Q: The target is a molybdopterin-binding domain-containing oxidoreductase protein from Weeksellaceae, possibly just one domain of it, and the binder is a nanobody.

Target: MKKIQILIFLFVFSSAFSQSDFKLKVSGDVLHPLEFTLSDLSKLKHKNASLKDKDGNTHIYSGIALQDILLKAGVPSGKELHGENLSKYLLVKCTDGYQVLFSLAELDPSIADKNIIIADSVDGKPLPDAKGPLRIVAEGEKKPARSPYQVAALVIGKINK

Starting design: EVKLVESGGGLVQPGGSLRLSCAASGFTFSNYNMGWYRQTPGKQRDLVADIRGGGITSYGDSVKGRFTISRDNTKNTVYLQMNSLKPEDTAVYYCAAKRFNYDDSDYWGQGTQVTVSS

Computed backbone of the complex, before any changes:
């Protein structure tokens, strides 16, 4: 009787607490490792990107340009993105073990004309709970394979000689 | 090779309790959203509860406050504690494993019958 009451009480608190604890982590070969709450991200400049989803419809996502997040972590950009810095990459990690990779060059508007964001909303609303809170949207790709849901970490790596 | 095996169903009186278990194998359990769905004849499967690898839960409106989903990633097992059962809870209950980033099908168990009757 007493043990059952304790377990029920702990489950209730655990469920409510875990939803409020999300952090996007930025790490690896960076000058400034960062952690963002959803509130932190909501305050950054947002832009739109569109994607045709599995329902056959085009949806408008809103989020932060991926490079803007990397710039806050001190990742090389613009004139600094040359030589050996061109072999650096972003590894996107998701809570379900899914991973995708971007070169720093393809994220940099001084080099590539791509619109790649980390989105916190779709069609004016937060992402669905099961798929959120964050999605990468790589606009213009023929398949959404590099537009994963449930993003948890951004890791900068480099190719070792 | 993927297996989802439900257990714990049965006949119970209104107001009673049951605990369902689903033992999983053949995949990386912690990477999947695990869930319980239920189906009555002639209807589609309805979400009862789901739980992510990190413990975030959601519930169907008709079971909130009465049912509790939990998972043990070390035993590859998901549980559904069903309290204050009503005749309307009578259904076949299915365990499911789902992912959204992989281009693969959901995995489903064979189901376990829950009957709530006087």
């Amino acid at each position: 009787m007493k043990k059952i009451q304790i377990l029920i009480f702990l489950f209730v608190f655990s469920s409510a607490f875990s939803q409020s604890d999300f952090k996007l982590k930025v790490s690896g070969d960076v000058l400034h490792p960062l952690e963002f709450t959803l509130s932190d991200l909501s305050k950054l400049k947002h832009k739109n990107a569109s994607l045709k989803d599995k329902d056959g419809n085009t949806h408008i996502y809103s989020g932060i340009a991926l490079q803007d997040i990397l710039l806050k972590a001190g990742v090389p950009s613009g004139k600094e993105l040359h030589g050996e810095n061109l072999s650096k990459y972003l590894l996107v990690k998701c809570t379900d073990g899914y991973q995708v990779l971007f070169s720093l060059a393809e994220l940099d508007p001084s080099i590539a004309d791509k619109n790649i964001i980390i989105a916190d909303s779709v069609d004016g609303k937060p992402l669905p709970d099961a798929k959120g809170p964050l999605r990468i949207v790589a606009e213009g790709e023929k398949k959404p394979a590099r537009s994963p849901y449930q993003v948890a970490a951004l890791v900068i790596g480099k190719i070792n000689k | 090779e993927v297996k989802l095996v439900e257990s714990g169903g049965g006949l119970v009186q209104p107001g009673g309790s049951l605990r369902l278990s689903c033992a999983a194998s053949g995949f990386t359990f912690s990477n999947y959203n695990m869930g319980w769905y239920r189906q009555t004849p002639g209807k589609q499967r309805d979400l009862v509860a789901d739980i992510r690898g990190g413990g975030i839960t959601s519930y169907g409106d008709s079971v909130k406050g009465r049912f509790t989903i939990s998972r043990d990633n070390t035993k590859n097992t998901v549980y559904l504690q069903m309290n204050s059962l009503k005749p309307e809870d009578t259904a076949v209950y299915y365990c499911a494993a789902k992912r959204f980033n992989y281009d693969d099908s959901d995995y489903w168990g064979q189901g376990t019958q829950v009957t709530v009757s006087s």

How does this design sit on the target?

A: Every structure and binding effect described here is computed, with none measured. With each chain numbered sequentially, the binder's CDR3 places Asn101 against target Asp96, Tyr98, Pro148 and Tyr149, hydrogen bonding to Asp96 and the Tyr149 backbone. Beside it, Phe100 rests on target Ala130 and Lys131, Tyr102 meets target Gly97 and Tyr98, and Asp103 pairs with target Lys54. In CDR1, Asn31 touches target Asp96. In CDR2, Arg52 bonds to the target backbone at Asp129 and Gly132, and Ile56 meets target Gln19.

Q: What happens in the first trial, which changes binder glycine 54 to proline?

A: The replacement is predicted to improve binding, and this becomes the working design. Gly54 has no lasting target contact, whereas Pro54 sits against target Thr95. The ring adds contact surface and may also stiffen CDR2.

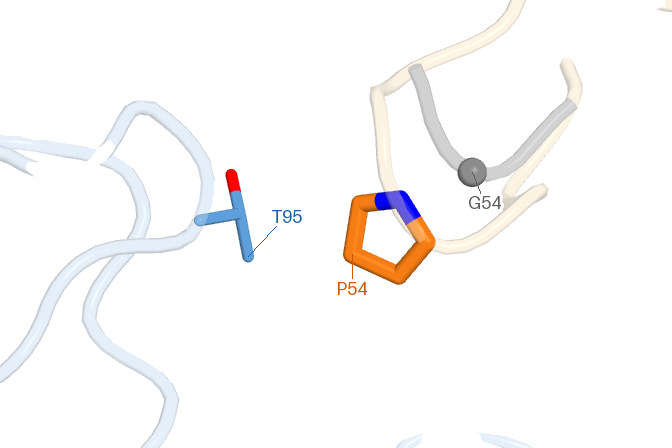
Glycine 54 to proline, with the old residue in gray, the new one in orange and target Thr95 in blue. These views use one predicted model apiece and draw its polar contacts as dashes; the text counts only contacts that most of the models share.

Q: What about proline 54 to serine with tyrosine 102 to tryptophan?

A: The pair scores far below the working design, with no reliable placement on the target. It removes the proline touching target Thr95 and the tyrosine that lies against target Tyr98 and hydrogen bonds to the backbone there and at Gly97. Tryptophan may be too bulky, but either replacement could be responsible.

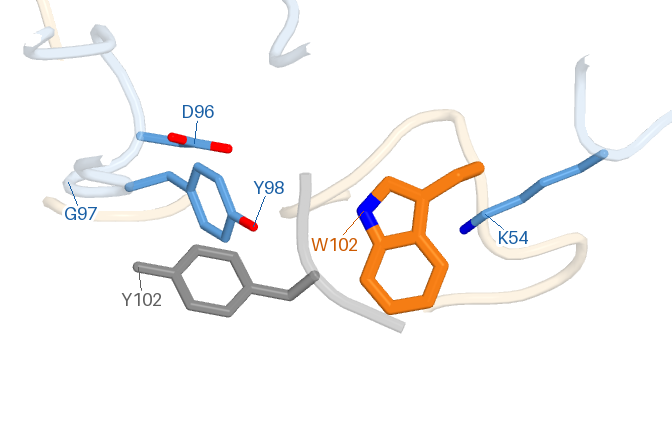
Tyrosine 102 to tryptophan, overlaid on the earlier pose, with target Lys54, Asp96, Gly97 and Tyr98.

Q: And asparagine 33 to glutamate with threonine 57 to isoleucine?

A: This is predicted to be severely damaging. Binder Asn33 hydrogen bonds to the backbone of target Ala130, while Thr57 only grazes target Phe17 and Ser18. Glutamate cannot donate a hydrogen bond as asparagine can, which may matter, but the variant's position is uncertain and the effects cannot be separated.

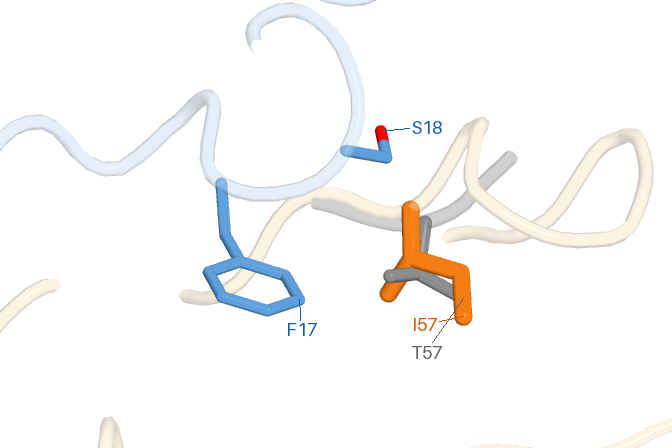
Threonine 57 to isoleucine, overlaid on the earlier pose, with target Phe17 and Ser18.

Q: How does asparagine 33 to threonine fare alone?

A: It is predicted to be tolerated, with little change, and is not carried forward. Thr33 gives up the bond to target Ala130 and just brushes target Gln150, while binder Asn101 gains a backbone hydrogen bond with target Asp96. Loss and gain may roughly cancel.

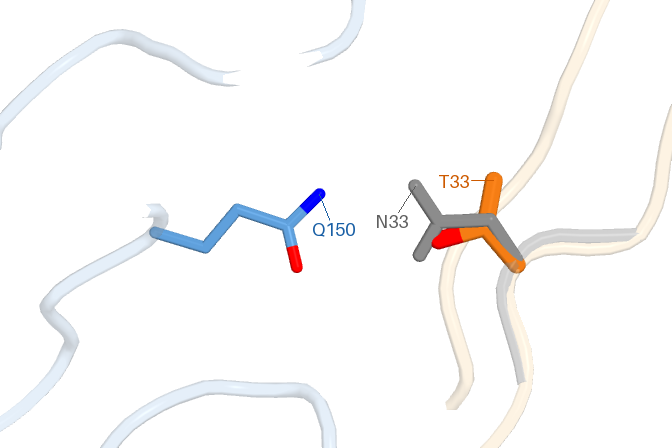
Asparagine 33 to threonine near target Gln150, with the old binder overlaid on the new pose.

Q: What comes of proline 54 to alanine with asparagine 101 to serine?

A: Together they are expected to reduce affinity greatly, and no dependable arrangement emerges. Serine is polar but may be too short to reproduce Asn101's bonds to target Asp96 and Tyr149. The proline against target Thr95 also goes, so the cause is not isolated.

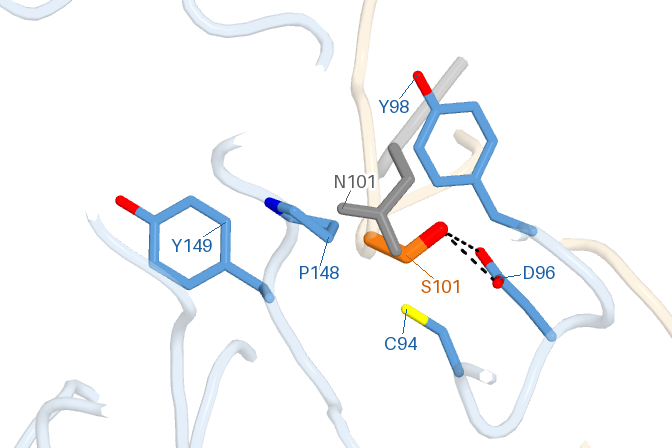
Asparagine 101 to serine, with target Asp96, Tyr98, Pro148 and Tyr149.

Q: What does arginine 99 to lysine do?

A: It scores below the working design. Binder Arg99 makes only marginal contact with target Asp96, and lysine keeps the positive charge, yet the variant cannot be placed with confidence. The contacts do not explain this result.

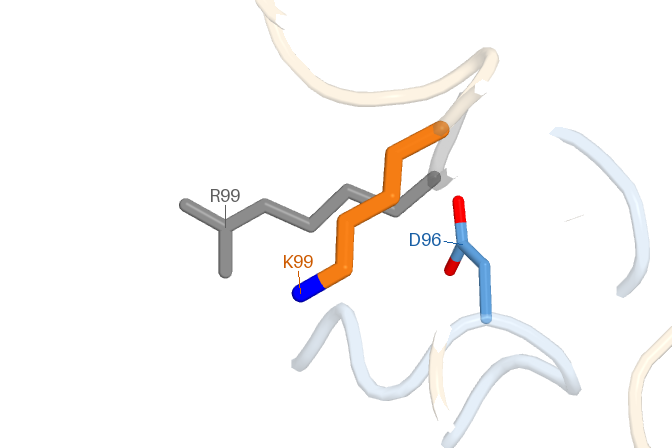
Arginine 99 to lysine beside target Asp96.

Q: And aspartate 103 to leucine?

A: It scores about level with the working design, which keeps Asp103. The salt bridge to target Lys54 disappears, and Leu103 finds no steady partner. That charge pair appears to contribute little, as is common when water competes for both charges.

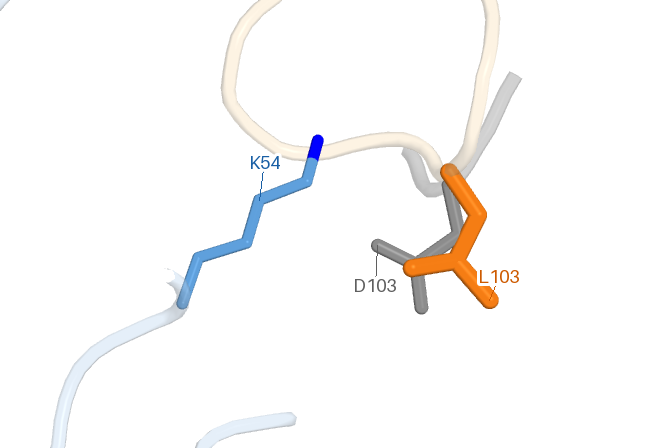
Aspartate 103 to leucine beside target Lys54.

Q: How about asparagine 33 to aspartate with tyrosine 102 to arginine?

A: This trial is predicted to impair binding severely, leaving no trustworthy pose. Both original residues are neutral and bond to the target backbone, Asn33 at Ala130 and Tyr102 at Gly97 and Tyr98. Charged groups may be costly to strip of water there, though neither replacement is tested alone.

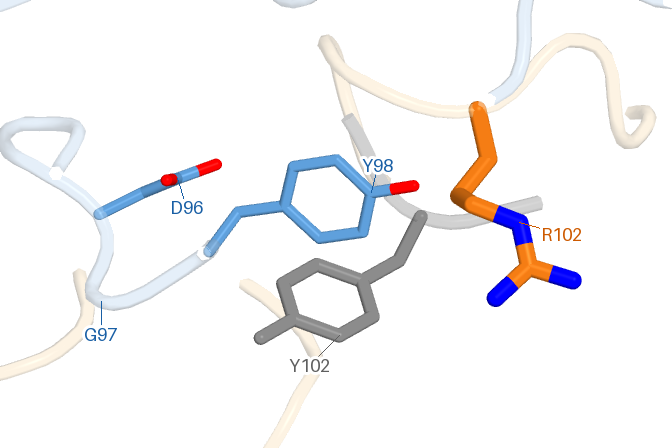
Tyrosine 102 to arginine, with target Asp96, Gly97 and Tyr98.

Q: What about asparagine 31 to arginine with arginine 52 to serine?

A: The combination is expected to enhance affinity and joins Pro54 in the working design. Where Asn31 touches target Asp96, Arg31 reaches Gly97 too, and its charge may suit the aspartate. Ser52 loses Arg52's bonds to the target backbone at Asp129 and Gly132 and keeps only a trace of its contact with target Gln150. Those bonds seem dispensable in this combination, but neither replacement can take the credit alone.

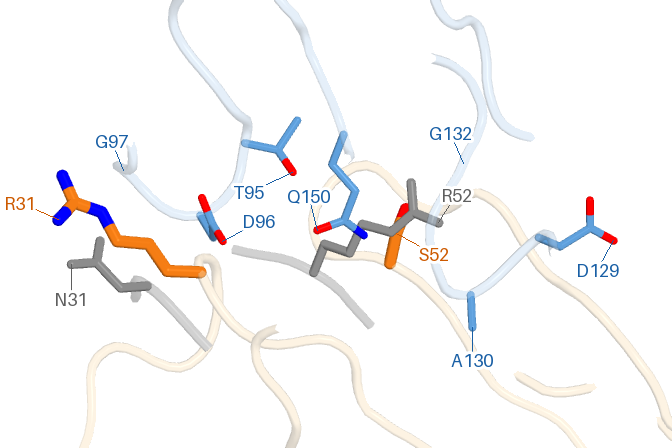
Arginine 52 to serine and asparagine 31 to arginine, with target Asp96, Gly97, Asp129, Gly132 and Gln150.

Q: What is the effect of asparagine 101 to isoleucine?

A: It is predicted to be highly damaging by itself, and the binder has no convincing placement. Isoleucine is similar in size but branched and nonpolar, so its side chain cannot hydrogen bond to target Asp96 or the Tyr149 backbone. This suggests that the site needs polar groups in a particular shape.

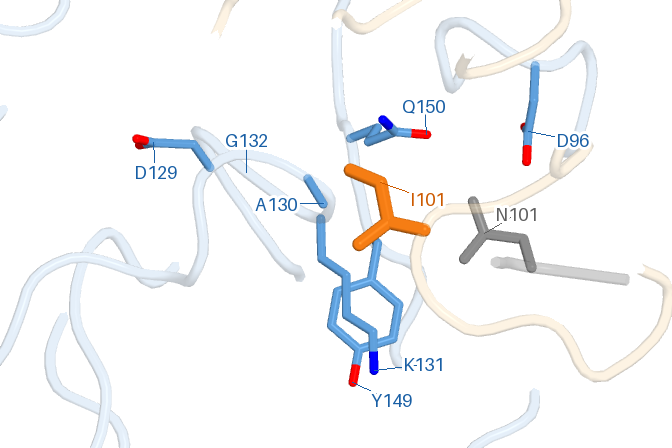
Asparagine 101 to isoleucine, overlaid on the earlier pose, with target Asp96, Tyr149 and Gln150.

Q: And isoleucine 56 to serine with phenylalanine 100 to tryptophan?

A: That variant scores far below the working design. Binder Ile56 now rests on target Pro133, and Phe100 on target Ala130 and Lys131. Serine removes nonpolar surface, while tryptophan may crowd the target loop. Without a reliable pose, either explanation remains possible.

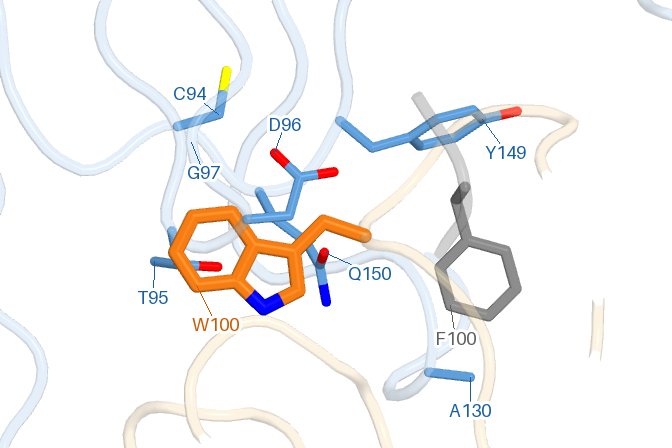
Phenylalanine 100 to tryptophan, overlaid on the earlier pose, with target Asp96, Ala130, Tyr149 and Gln150.

Q: How does tyrosine 102 to asparagine fare?

A: It is expected to reduce affinity. Tyr102 lies against target Asp96 and Tyr98 and bonds to the Gly97 and Tyr98 backbone, whereas Asn102 merely skims target Lys54 and Tyr98. Binder Arg99 gains a salt bridge to target Asp96 and a hydrogen bond to its backbone, apparently too little to make up for the ring's surface and reach.

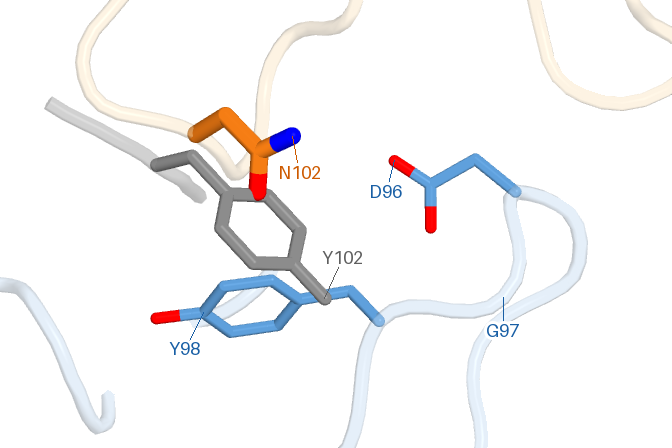
Tyrosine 102 to asparagine, with target Asp96, Gly97 and Tyr98.

Q: What follows from proline 54 to serine with asparagine 101 to arginine?

A: The pair is predicted to impair binding greatly, and its contacts are unresolved. Arginine could complement target Asp96 in charge, but may be too long for Asn101's niche by target Tyr98, Pro148 and Tyr149. Losing the proline at target Thr95 may contribute.

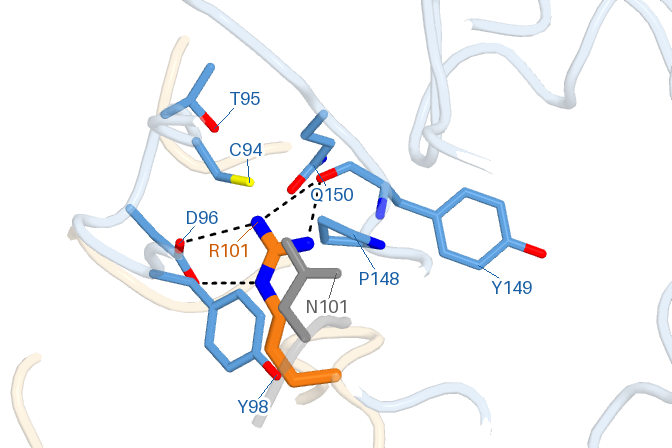
Asparagine 101 to arginine, with target Asp96, Tyr98, Pro148 and Tyr149.

Q: And arginine 31 to alanine with asparagine 33 to aspartate?

A: These are expected to reduce affinity sharply, with no clear binding position. Alanine lacks Arg31's reach over target Asp96 and Gly97, and aspartate replaces an amide now bonded to target Gln150 and the Ala130 backbone. Both make CDR1 more negative, which may be unfavorable near target Asp96.

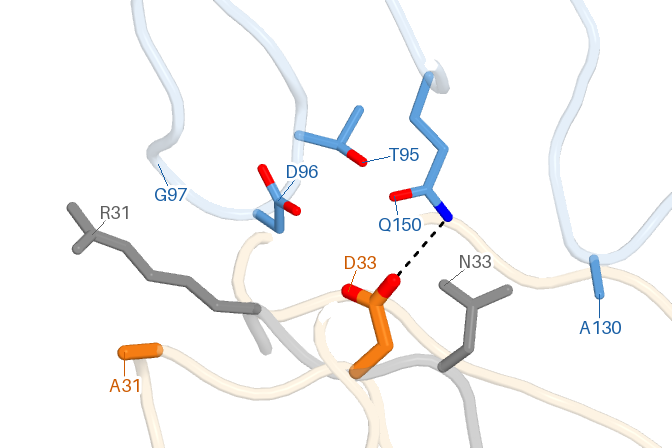
Asparagine 33 to aspartate and arginine 31 to alanine, with target Asp96, Gly97, Ala130 and Gln150.

Q: What about asparagine 33 to lysine with threonine 57 to isoleucine?

A: The result scores far below the working design and cannot be positioned reliably. Lysine may fit poorly where Asn33 bonds to target Ala130 and Gln150. Binder Thr57 hardly meets target Ser18 and Asp129, but both variants containing Ile57 fare badly, so it remains a possible cause.

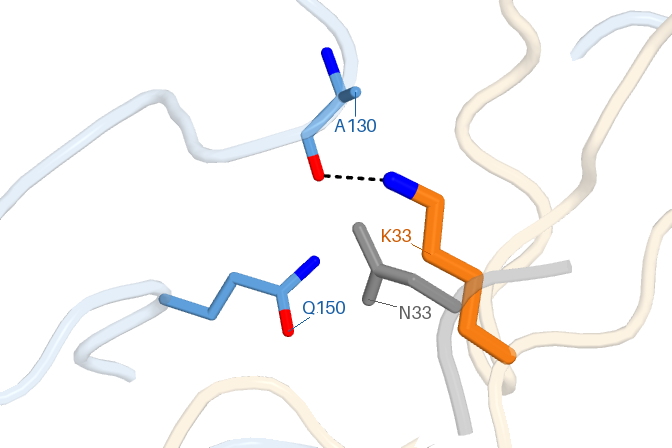
Asparagine 33 to lysine, with target Ala130 and Gln150.

Q: How do proline 54 to serine and asparagine 101 to leucine fare together?

A: They are predicted to be very damaging, again without a credible pose. Like isoleucine, leucine offers no polar side chain to target Asp96 or Tyr149. That is a plausible cause, although the proline touching target Thr95 is removed as well.

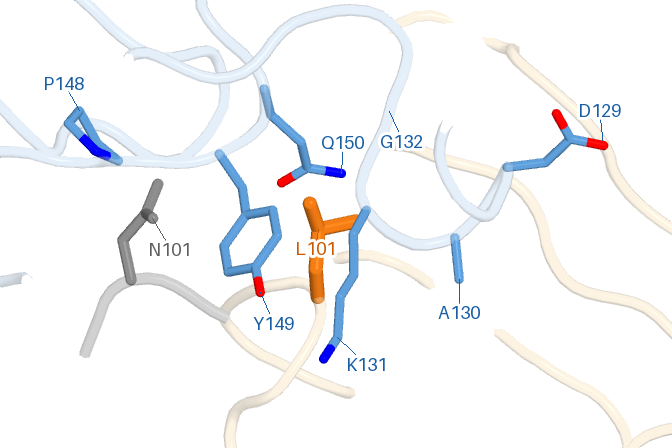
Asparagine 101 to leucine, overlaid on the earlier pose, with target Pro148, Tyr149 and Gln150.

Q: And asparagine 33 to threonine with threonine 57 to tyrosine?

A: This pair is predicted to be advantageous, and both enter the working design. Thr33 keeps a hydrogen bond to target Gln150 but loses the one to the Ala130 backbone. Tyr57 exchanges threonine's faint contacts with target Ser18 and Asp129 for packing against target Gln19. The larger ring may supply the gain, since Thr33 alone is neutral earlier, but that trial uses a different working design.

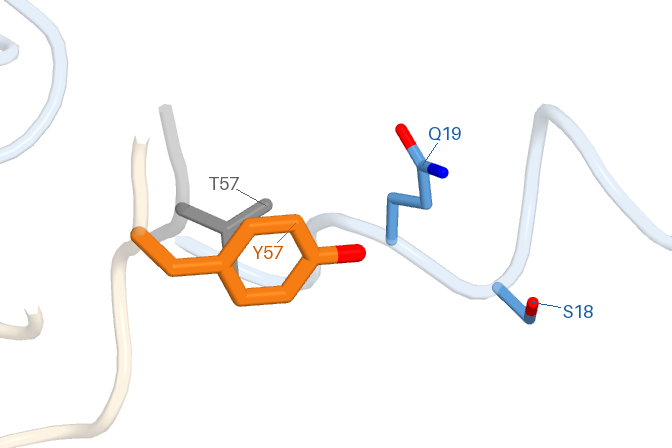
Threonine 57 to tyrosine, with target Ser18 and Gln19.

Q: Which design is best overall?

A: The one carrying Arg31, Thr33, Ser52, Pro54 and Tyr57. It scores far above the starting design, and its interface is predicted with moderate confidence.

Final design: EVKLVESGGGLVQPGGSLRLSCAASGFTFSRYTMGWYRQTPGKQRDLVADISGPGIYSYGDSVKGRFTISRDNTKNTVYLQMNSLKPEDTAVYYCAAKRFNYDDSDYWGQGTQVTVSS

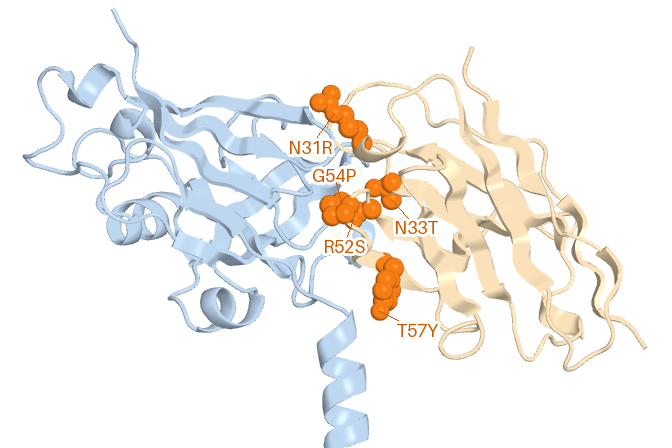
The final complex, with the target in pale blue, the binder in pale orange and side chains that differ from the start as orange spheres.

Q: What does this target want from a binder?

A: The predictions favor a CDR3 with a compact amide at 101, bonding to target Asp96 and Tyr149, and a tyrosine at 102 along target Gly97 and Tyr98. Single replacements support both choices. They also prefer arginine to lysine at binder position 99, while the salt bridge from Asp103 appears optional.

Around that core, they favor Pro54 against target Thr95. On the evidence of paired replacements, they also favor a long, positive Arg31 near target Asp96 together with a small Ser52, and an aromatic Tyr57 on target Gln19 together with a small, neutral, polar residue at 33. The binder's nonpolar Ile56, on target Asp129 and Pro133, and Phe100, on target Lys131 and Tyr149, seem worth keeping.

The predictions argue against replacing binder Asn101 or shrinking Tyr102. Less certainly, because these changes only appear in pairs, they disfavor a charge at 33, isoleucine at 57, and serine at 56 combined with tryptophan at 100.